# Tuning an antibody against a Euzebya acetyltransferase

The target is the ribosomal-protein-S18p-alanine acetyltransferase of Euzebya, or possibly one domain of it. The binder is an antibody Fv.

Target sequence: MTAVTVRPMVPDHLPEVLAIEQAVQPQPWTEGLFLAELAEPTRAYRVALDPSGTVLGFGGILVAVDEMHVTTLATSADHLRRGIASHLMVELMDEALARGATAATLEVRTENHAAQRLYARFGFAPVGVRPGYYAATGEDALIMWAHDIDGADAARRLDGLRVASATARTATLEGAR

Starting antibody: VH: QVQLVQSGAEVKKPGASVKVSCKASGYIFFFNEMSWVRQAPGQGLEWMGVIRFRGNPKYAQKLQGRVTMTTDTSTSTAYMELRSLRSDDTAVYYCARLRGEDSEVWGQGTTVTVSS VL: DIQMTQSPSSLSASVGDRVTITCRASEDIDYYLSWYQQKPGKAPKLLIYAASKLGTGVPSRFSGSGSGTDFTLTISSLQPEDFATYYCQQQRKESTFGQGTKLEIK

In silico complex, binder last:
């Protein structure tokens, strides 16, 4: 049974963040890049923690004017539950809205159907493909956008996801593998 | 709003090189890609290639070996250099954010004239 | 490379006419197609994205349809400001443009 808490990312998290990044990302970011991102006022980064303070996943956004870009989202391979990514996304979407975003965009591997389904639940839809986007693996990216994220329909969707995220945490603990 | 502002017009002789800059403002350049498109007088749009932040560029096959696309994230500026210029490289050169959705942005264009 | 073929290459029409421009891809590009309008001396302007979605501020007389290899741009009632050149662009593999369709006043 593990409660998940989402907190702002700080440099003390980076050893565990980098371990996850290197394990799951085709082109891992460096420590220097994470530090530069944490220093930028247009960015917001979050970690998902268990009660002992272990990093289960992380994510981040950039907000410029009225557009949010999901810069990264990753979960530990040892904790392959979609509930962690949903917790992070709810918090990141809330932050983007607080900063005045009205639309959101991201890139995701064309073969990562689980992530695509997650983003679709948050209102993202595909608009294009970028061949060979991930240079290390030669994999293609799907470009996705969510529009009118500050509208009433989007607010209802996000509230439902917030409730479902809390319920999924409880259900995951009860239905442990 | 995101704006793309390009460097000014250039006149070059055959065999020279040209480097066009494209400065982004209202900035989301870091995780976006920048495409370059040219248009010769009276002709259609020709995609030249794309550069991604921290990624390798991809170029149109026709231009392989003659074009280099780079970025400078500290100044939010993308560059396109075309070498060994020929008269049929006379065109308007555009930078553009082409992400397949309704917020696509184009620079104002840079006229490059190649004449002896 | 995916080849994009537009038809017709030029078209004469009158204000009020319904105009249809087609674009064929050399291979399946799903819905990853955009339509652009370009007036002389201006950068292209997005009209339609994802085959059928209207760009911001684009009049509703413009519509797009199709999927796979065959796509259509329709202008339901031509206005004086619609005389321009129109391009399709695929975004499924790299990026390529159609050769353009010049729409002229009759």
């Amino acid at each position: 049974m593990t409660a998940v808490t989402v907190r702002p990312m700080v440099p003390d998290h980076l050893p565990e963040v980098l371990a996850i990044e290197q394990a799951v990302q085709p082109q891992p970011w460096t420590e220097g890049l994470f530090l530069a991102e944490l220093a930028e006022p247009t960015r917001a980064y979050r970690v998902a923690l268990d009660p002992s303070g272990t990093v289960l996943g992380f994510g981040g956004i950039l907000v410029a004017v009225d557009e949010m870009h999901v810069t990264t989202l990753a979960t530990s391979a040892d904790h392959l539950r979609r509930g962690i990514a949903s917790h992070l996304m709810v918090e990141l979407m809330d932050e983007a809205l607080a900063r005045g975003a009205t639309a959101a965009t991201l890139e995701v591997r064309t073969e990562n159907h689980a992530a695509q389904r997650l983003y679709a639940r948050f209102g993202f839809a595909p608009v294009g493909v970028r061949p060979g986007y991930y240079a290390a693996t030669g994999e293609d990216a799907l470009i996705m956008w969510a529009h009118d994220i500050d509208g009433a329909d989007a607010a209802r969707r996000l509230d439902g996801l917030r409730v479902a995220s809390a319920t999924a945490r409880t259900a995951t603990l009860e239905g442990a593998r | 709003q995101v704006q793309l502002v390009q460097s000014g017009a250039e006149v070059k002789k055959p065999g020279a090189s040209v480097k066009v800059s494209c400065k982004a403002s209202g900035y989301i350049f870091f995780f976006n890609e920048m495409s370059w498109v040219r248009q010769a007088p009276g002709q259609g749009l020709e995609w030249m290639g794309v550069i991604r932040f921290r990624g390798n560029p991809k170029y149109a096959q026709k231009l392989q070996g003659r074009v280099t696309m780079t970025t400078d994230t500290s100044t939010s500026t993308a560059y396109m250099e075309l070498r060994s210029l020929r008269s049929d490289d006379t065109a308007v050169y555009y930078c553009a954010r082409l992400r397949g959705e309704d917020s696509e942005v184009w620079g104002q264009g840079t006229t490059v004239t190649v004449s002896s | 490379d995916i080849q994009m073929t537009q038809s017709p290459s030029s078209l004469s029409a009158s204000v009020g006419d319904r105009v249809t421009i087609t674009c064929r891809a050399s291979e399946d590009i799903d819905y990853y197609l955009s339509w652009y309008q370009q007036k002389p001396g201006k950068a292209p302007k997005l009209l339609i994205y994802a085959a059928s979605k209207l760009g911001t501020g684009v009049p509703s007389r413009f519509s797009g349809s199709g999927s796979g290899t065959d796509f259509t741009l329709t202008i339901s009632s031509l206005q004086p400001e619609d005389f321009a050149t129109y391009y399709c662009q695929q975004q499924r593999k790299e990026s390529t443009f159609g050769q353009g369709t010049k729409l002229e006043i009759k």

The site consists largely of strands, bordered by loops and a helix. It mixes nonpolar residues such as V127, V129 and W145 with charged ones such as E67, E107 and R130.

All structures and effects described here are computed, and none comes from a measurement. Antibody residues carry H: for the heavy chain or L: for the light, target residues have no prefix, and numbering is sequential along each chain. Each design is built on and compared with the best so far, called the working design.

## 1. H:F53→R

H:F53, in CDR-H2, has no stable contact with the target. Arginine here is predicted to impair binding, and the complex cannot be placed reliably. Contacts offer no explanation, though the phenylalanine may support the loop's shape.

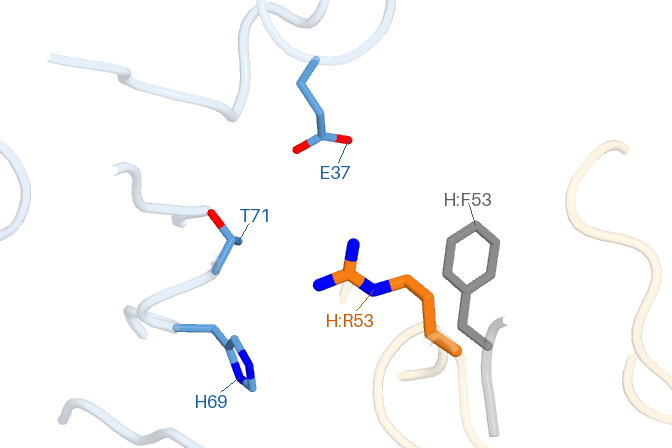
H:F53→R near target E37, H69 and T71, with the old side chain gray, the new one orange and target residues blue. Throughout, dashed lines are the polar contacts of just the one model drawn; the description keeps to bonds found in a majority of the models.

## 2. L:R92→Q

L:R92, in CDR-L3, rests against V129. With glutamine, predicted binding is essentially unchanged. The new side chain also reaches V129, so this contact seems not to need a charge. The starting antibody remains the working design.

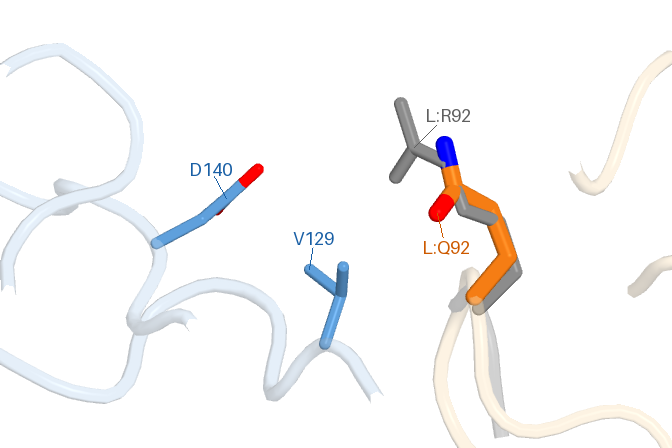
L:R92→Q with target V129 and D140.

## 3. H:R52→K

H:R52, in CDR-H2, lies against Y133 and close to the like charge of R130. The lysine variant is expected to be a weaker binder, and its pose is uncertain. Since lysine keeps the charge, what matters may be arginine's flat guanidinium group, which suits aromatic neighbors.

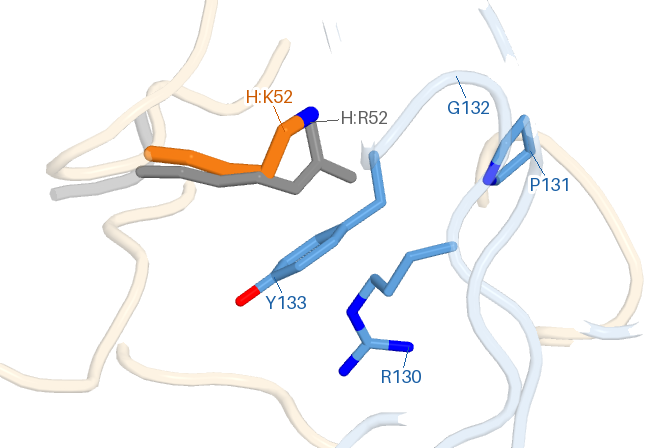
H:R52→K with target R130, P131, G132 and Y133.

## 4. L:Y49→G

The framework residue L:Y49 touches V127. Removing its side chain leaves the modelled interaction about as strong as before.

Glycine makes no lasting contact. H:S103 gains W145, while contacts with L62, W29 and P131 lapse elsewhere. The tyrosine appears dispensable at this stage, but with no gain from removing it, it stays.

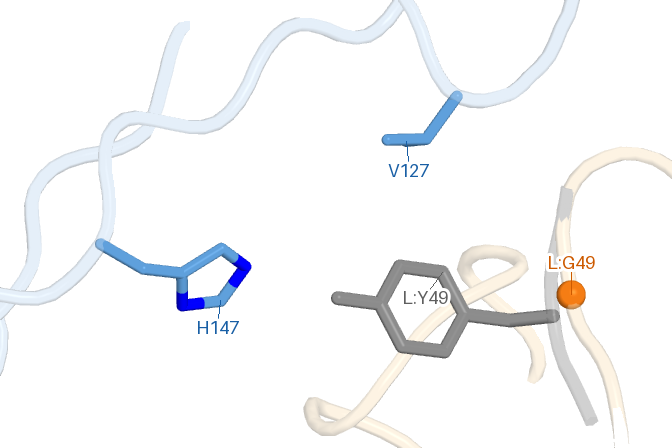
L:Y49→G with target V127 and H147.

## 5. H:E101→A

H:E101, in CDR-H3, sits against V127 and W145. With alanine, the modelled interaction gets much stronger, and this becomes the working design.

Alanine touches the same residues, while H:S103 reaches W145, L:Y49 reaches H147 and L:E94 reaches P131. Glutamate probably paid a price for shedding water beside a nonpolar patch with no salt bridge in return. A methyl group avoids that cost and may let the surfaces settle closer.

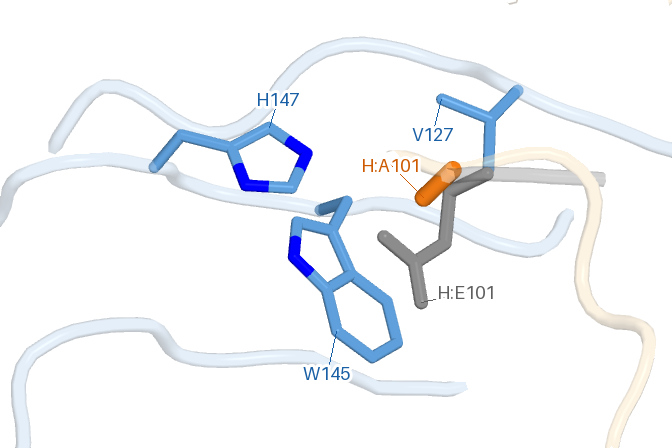
H:E101→A with target V127, W145 and H147.

## 6. H:R54→T

In the working design, H:R54 of CDR-H2 hydrogen-bonds to the backbone of T71. Threonine has no clear effect on predicted binding and is not kept. It makes no persistent contact, and L:E94 lets go of P131, which suggests that neither interaction contributes much.

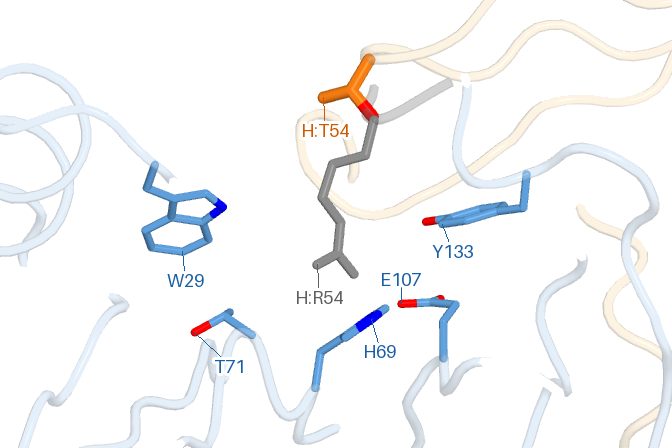
H:R54→T with target W29, H69, T71, E107 and Y133.

## 7. H:G100→W

H:G100, in CDR-H3, only grazes V127. Tryptophan is predicted to destabilize the complex severely, and no dependable pose emerges. There may be no room for so large a side chain, or the loop may need a backbone shape that glycine adopts most easily.

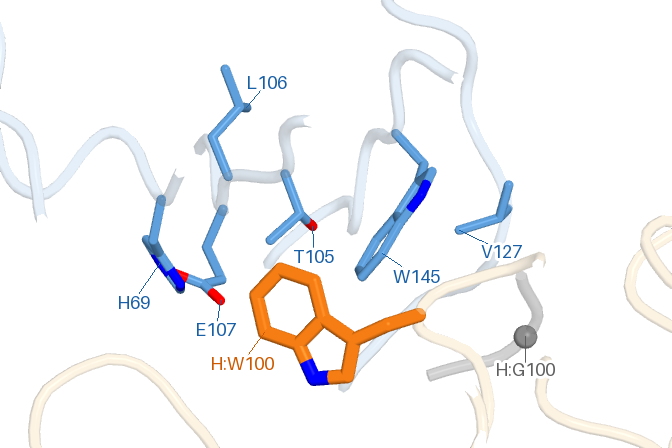
H:G100→W laid onto the earlier design's pose, with target H69, T105, L106, E107, V127 and W145.

## 8. H:R97→K

H:R97, in CDR-H3, forms a salt bridge with E67 and leans on W145. Lysine is predicted to diminish binding.

The salt bridge survives but the W145 contact does not, and H:R52 no longer lies close to R130. Charge alone seems insufficient here: arginine can serve the acid and the aromatic ring at once.

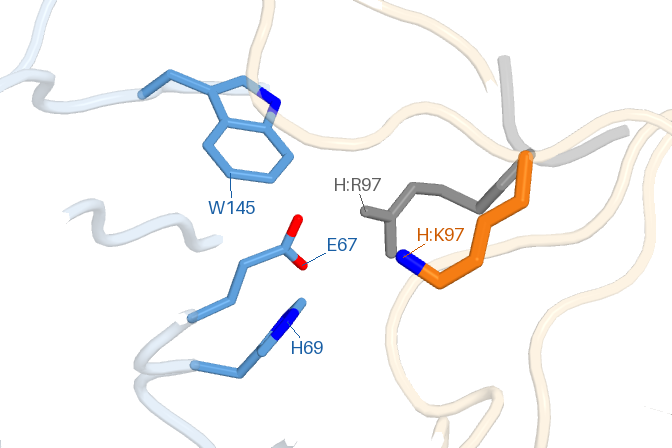
H:R97→K with target E67, H69 and W145.

## 9. L:Y32→F + L:E94→W

L:Y32, in CDR-L1, covers the strand from P126 to V129, and L:E94, in CDR-L3, touches P131. Together the mutations are predicted to improve binding, and both enter the working design.

Phenylalanine covers the same stretch. Tryptophan lies against R130 and P131 and hydrogen-bonds to the P131 backbone. H:R52 gains a hydrogen bond to the Y133 backbone and is no longer close to R130. Broader coverage of this region is a plausible cause, but the contributions of the two mutations cannot be separated.

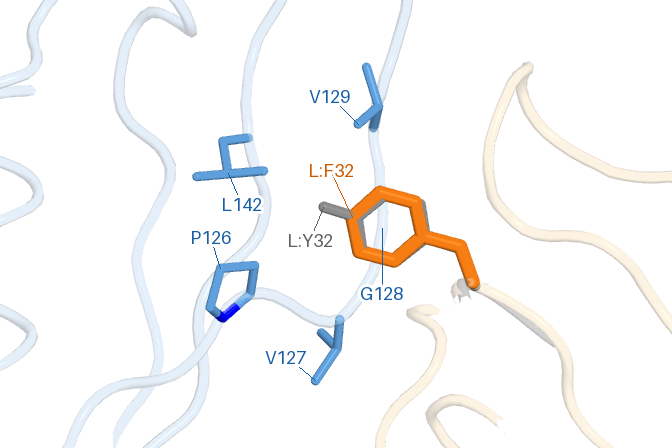
L:Y32→F with target P126, V127, G128, V129 and L142.

## 10. L:W94→Y

The newly added L:W94 contacts R130 and P131, including the latter's backbone. With tyrosine, the modelled interaction gets weaker, so tryptophan stays.

Tyrosine makes the same kinds of contact. Elsewhere, L:Y31 loses its hydrogen bond to the P126 backbone, while H:D102 gains H147 and L:Y49 gains V127. These shifts do not settle the cause, but the larger indole may simply fit better.

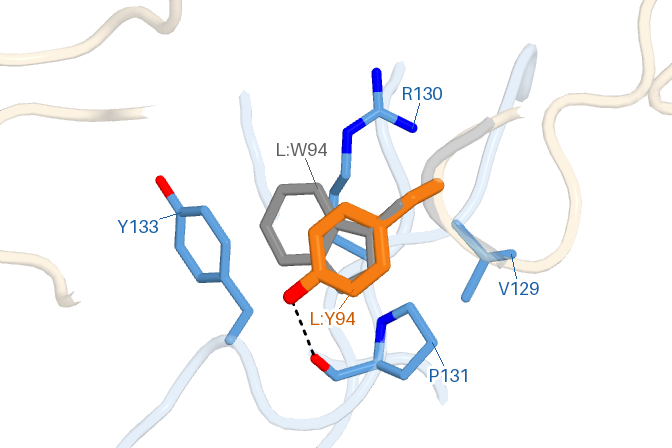
L:W94→Y with target V129, R130, P131 and Y133.

## 11. H:E33→Q

H:E33, in CDR-H1, forms a salt bridge with R130. Glutamine is expected to make a far weaker binder, and the model finds no trustworthy pose. Because glutamine keeps nearly the same shape, the missing negative charge is the likely cause.

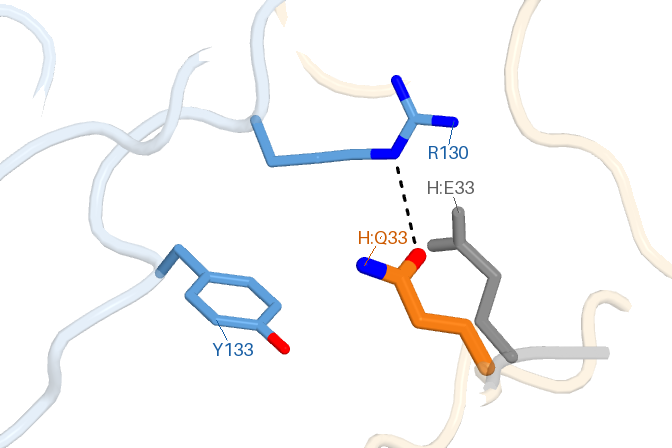
H:E33→Q with target R130 and Y133.

## 12. H:R97→H + L:Y31→W

H:R97 engages E67 and W145, while L:Y31, in CDR-L1, touches P126 and hydrogen-bonds to its backbone. The pair is predicted to impair binding greatly.

Histidine holds no stable contact, and tryptophan keeps P126 without the hydrogen bond. H:F31 also loses L62 and its backbone hydrogen bond to H69. New contacts with H147 and V127 apparently do not compensate. Losing the E67 salt bridge is a plausible cause, although either mutation could be responsible.

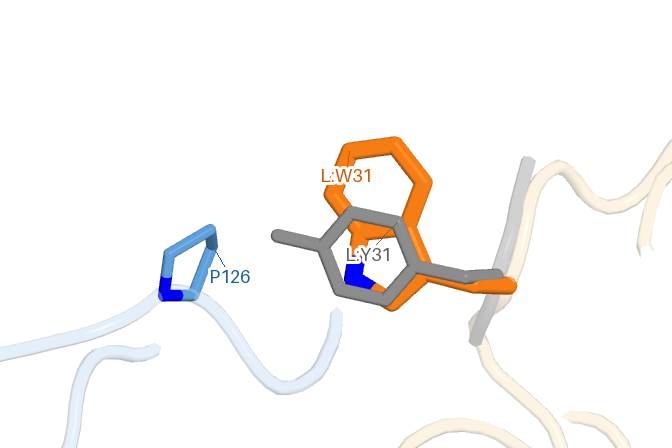
L:Y31→W with target P126.

## 13. L:R92→Q

The mutation from design 2 returns on the current working design, where L:R92 still rests against V129. This time it is predicted to boost binding, and it is carried forward.

Glutamine keeps V129, and the changes appear in the heavy chain. H:E33 fits against R130, and H:R99 settles against T105 and hydrogen-bonds to the L106 backbone. Some contacts with H69, V127 and W145 lapse. The local contact does not explain the gain, which seems to depend on the mutations adopted since design 2.

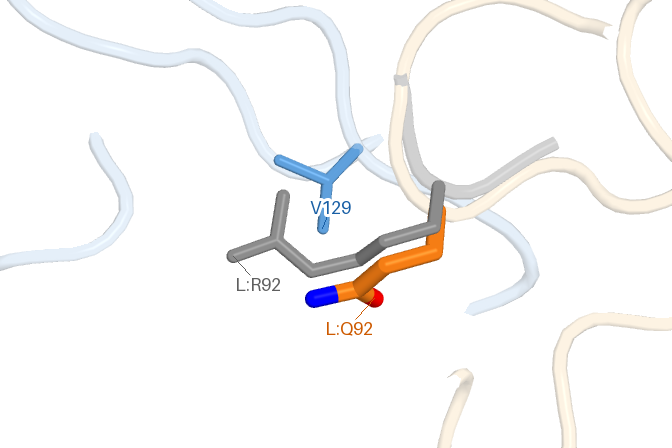
L:R92→Q with target V129.

## 14. H:F31→L

H:F31, in CDR-H1, nestles among W29, L62, H69 and T71. Leucine is predicted to destabilize the complex and is not adopted.

It keeps L62 and H69 and makes a backbone hydrogen bond to H69, but misses W29 and T71. Despite gains at W145 and P126 elsewhere, H:R97 loses W145 and H:R99 loosens its hold on T105 and L106. The phenyl ring probably spans this pocket better.

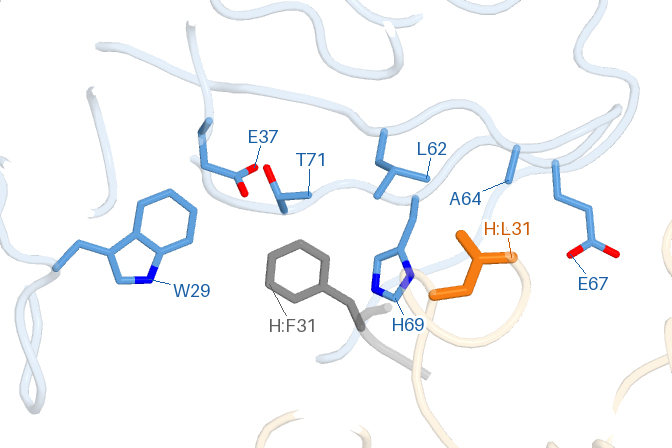
H:F31→L with target W29, E37, L62, A64, E67, H69 and T71.

## The resulting antibody

The best is design 13, which carries H:E101→A + L:Y32→F + L:R92→Q + L:E94→W. It is expected to be a much stronger binder than the starting antibody, and its interface is modelled with confidence.

Final antibody: VH: QVQLVQSGAEVKKPGASVKVSCKASGYIFFFNEMSWVRQAPGQGLEWMGVIRFRGNPKYAQKLQGRVTMTTDTSTSTAYMELRSLRSDDTAVYYCARLRGADSEVWGQGTTVTVSS VL: DIQMTQSPSSLSASVGDRVTITCRASEDIDYFLSWYQQKPGKAPKLLIYAASKLGTGVPSRFSGSGSGTDFTLTISSLQPEDFATYYCQQQQKWSTFGQGTKLEIK

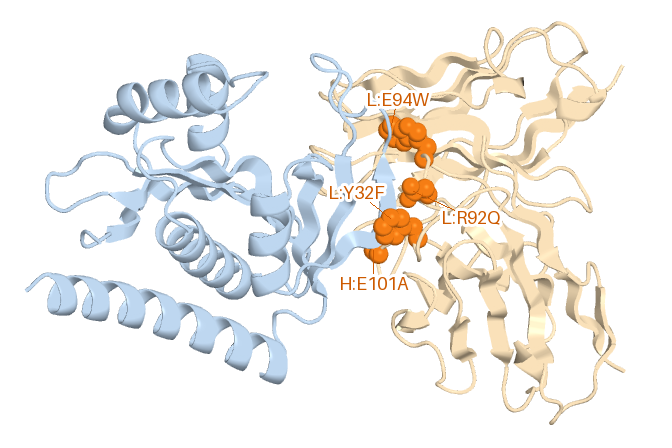
The final complex, with the target pale blue, the antibody pale orange and the side chains that differ from the start as orange spheres.

## What this target wants

The predictions favor charges with matching partners: glutamate at H:33 for R130, and arginine at H:97 for E67 and W145. They also prefer arginine at H:52, beside Y133. H:R99 reaches E107, and H:L98 and L:Q91 hydrogen-bond to R130, though these three were never varied.

Aromatic rings cover much of the rest. The models prefer phenylalanine to leucine at H:31, by W29 and H69, and tryptophan to tyrosine at L:94, over R130 and P131. Phenylalanine at L:32 lies along P126 to V129, though it was tested only alongside L:W94. Small side chains suit H:100 and H:101, near V127 and W145, and neutral glutamine is favored at L:92 once the other mutations are present.

The predictions argue against an acid at H:101, bulk at H:100, a neutral amide at H:33, arginine at H:53, and lysine in place of arginine at H:52 or H:97.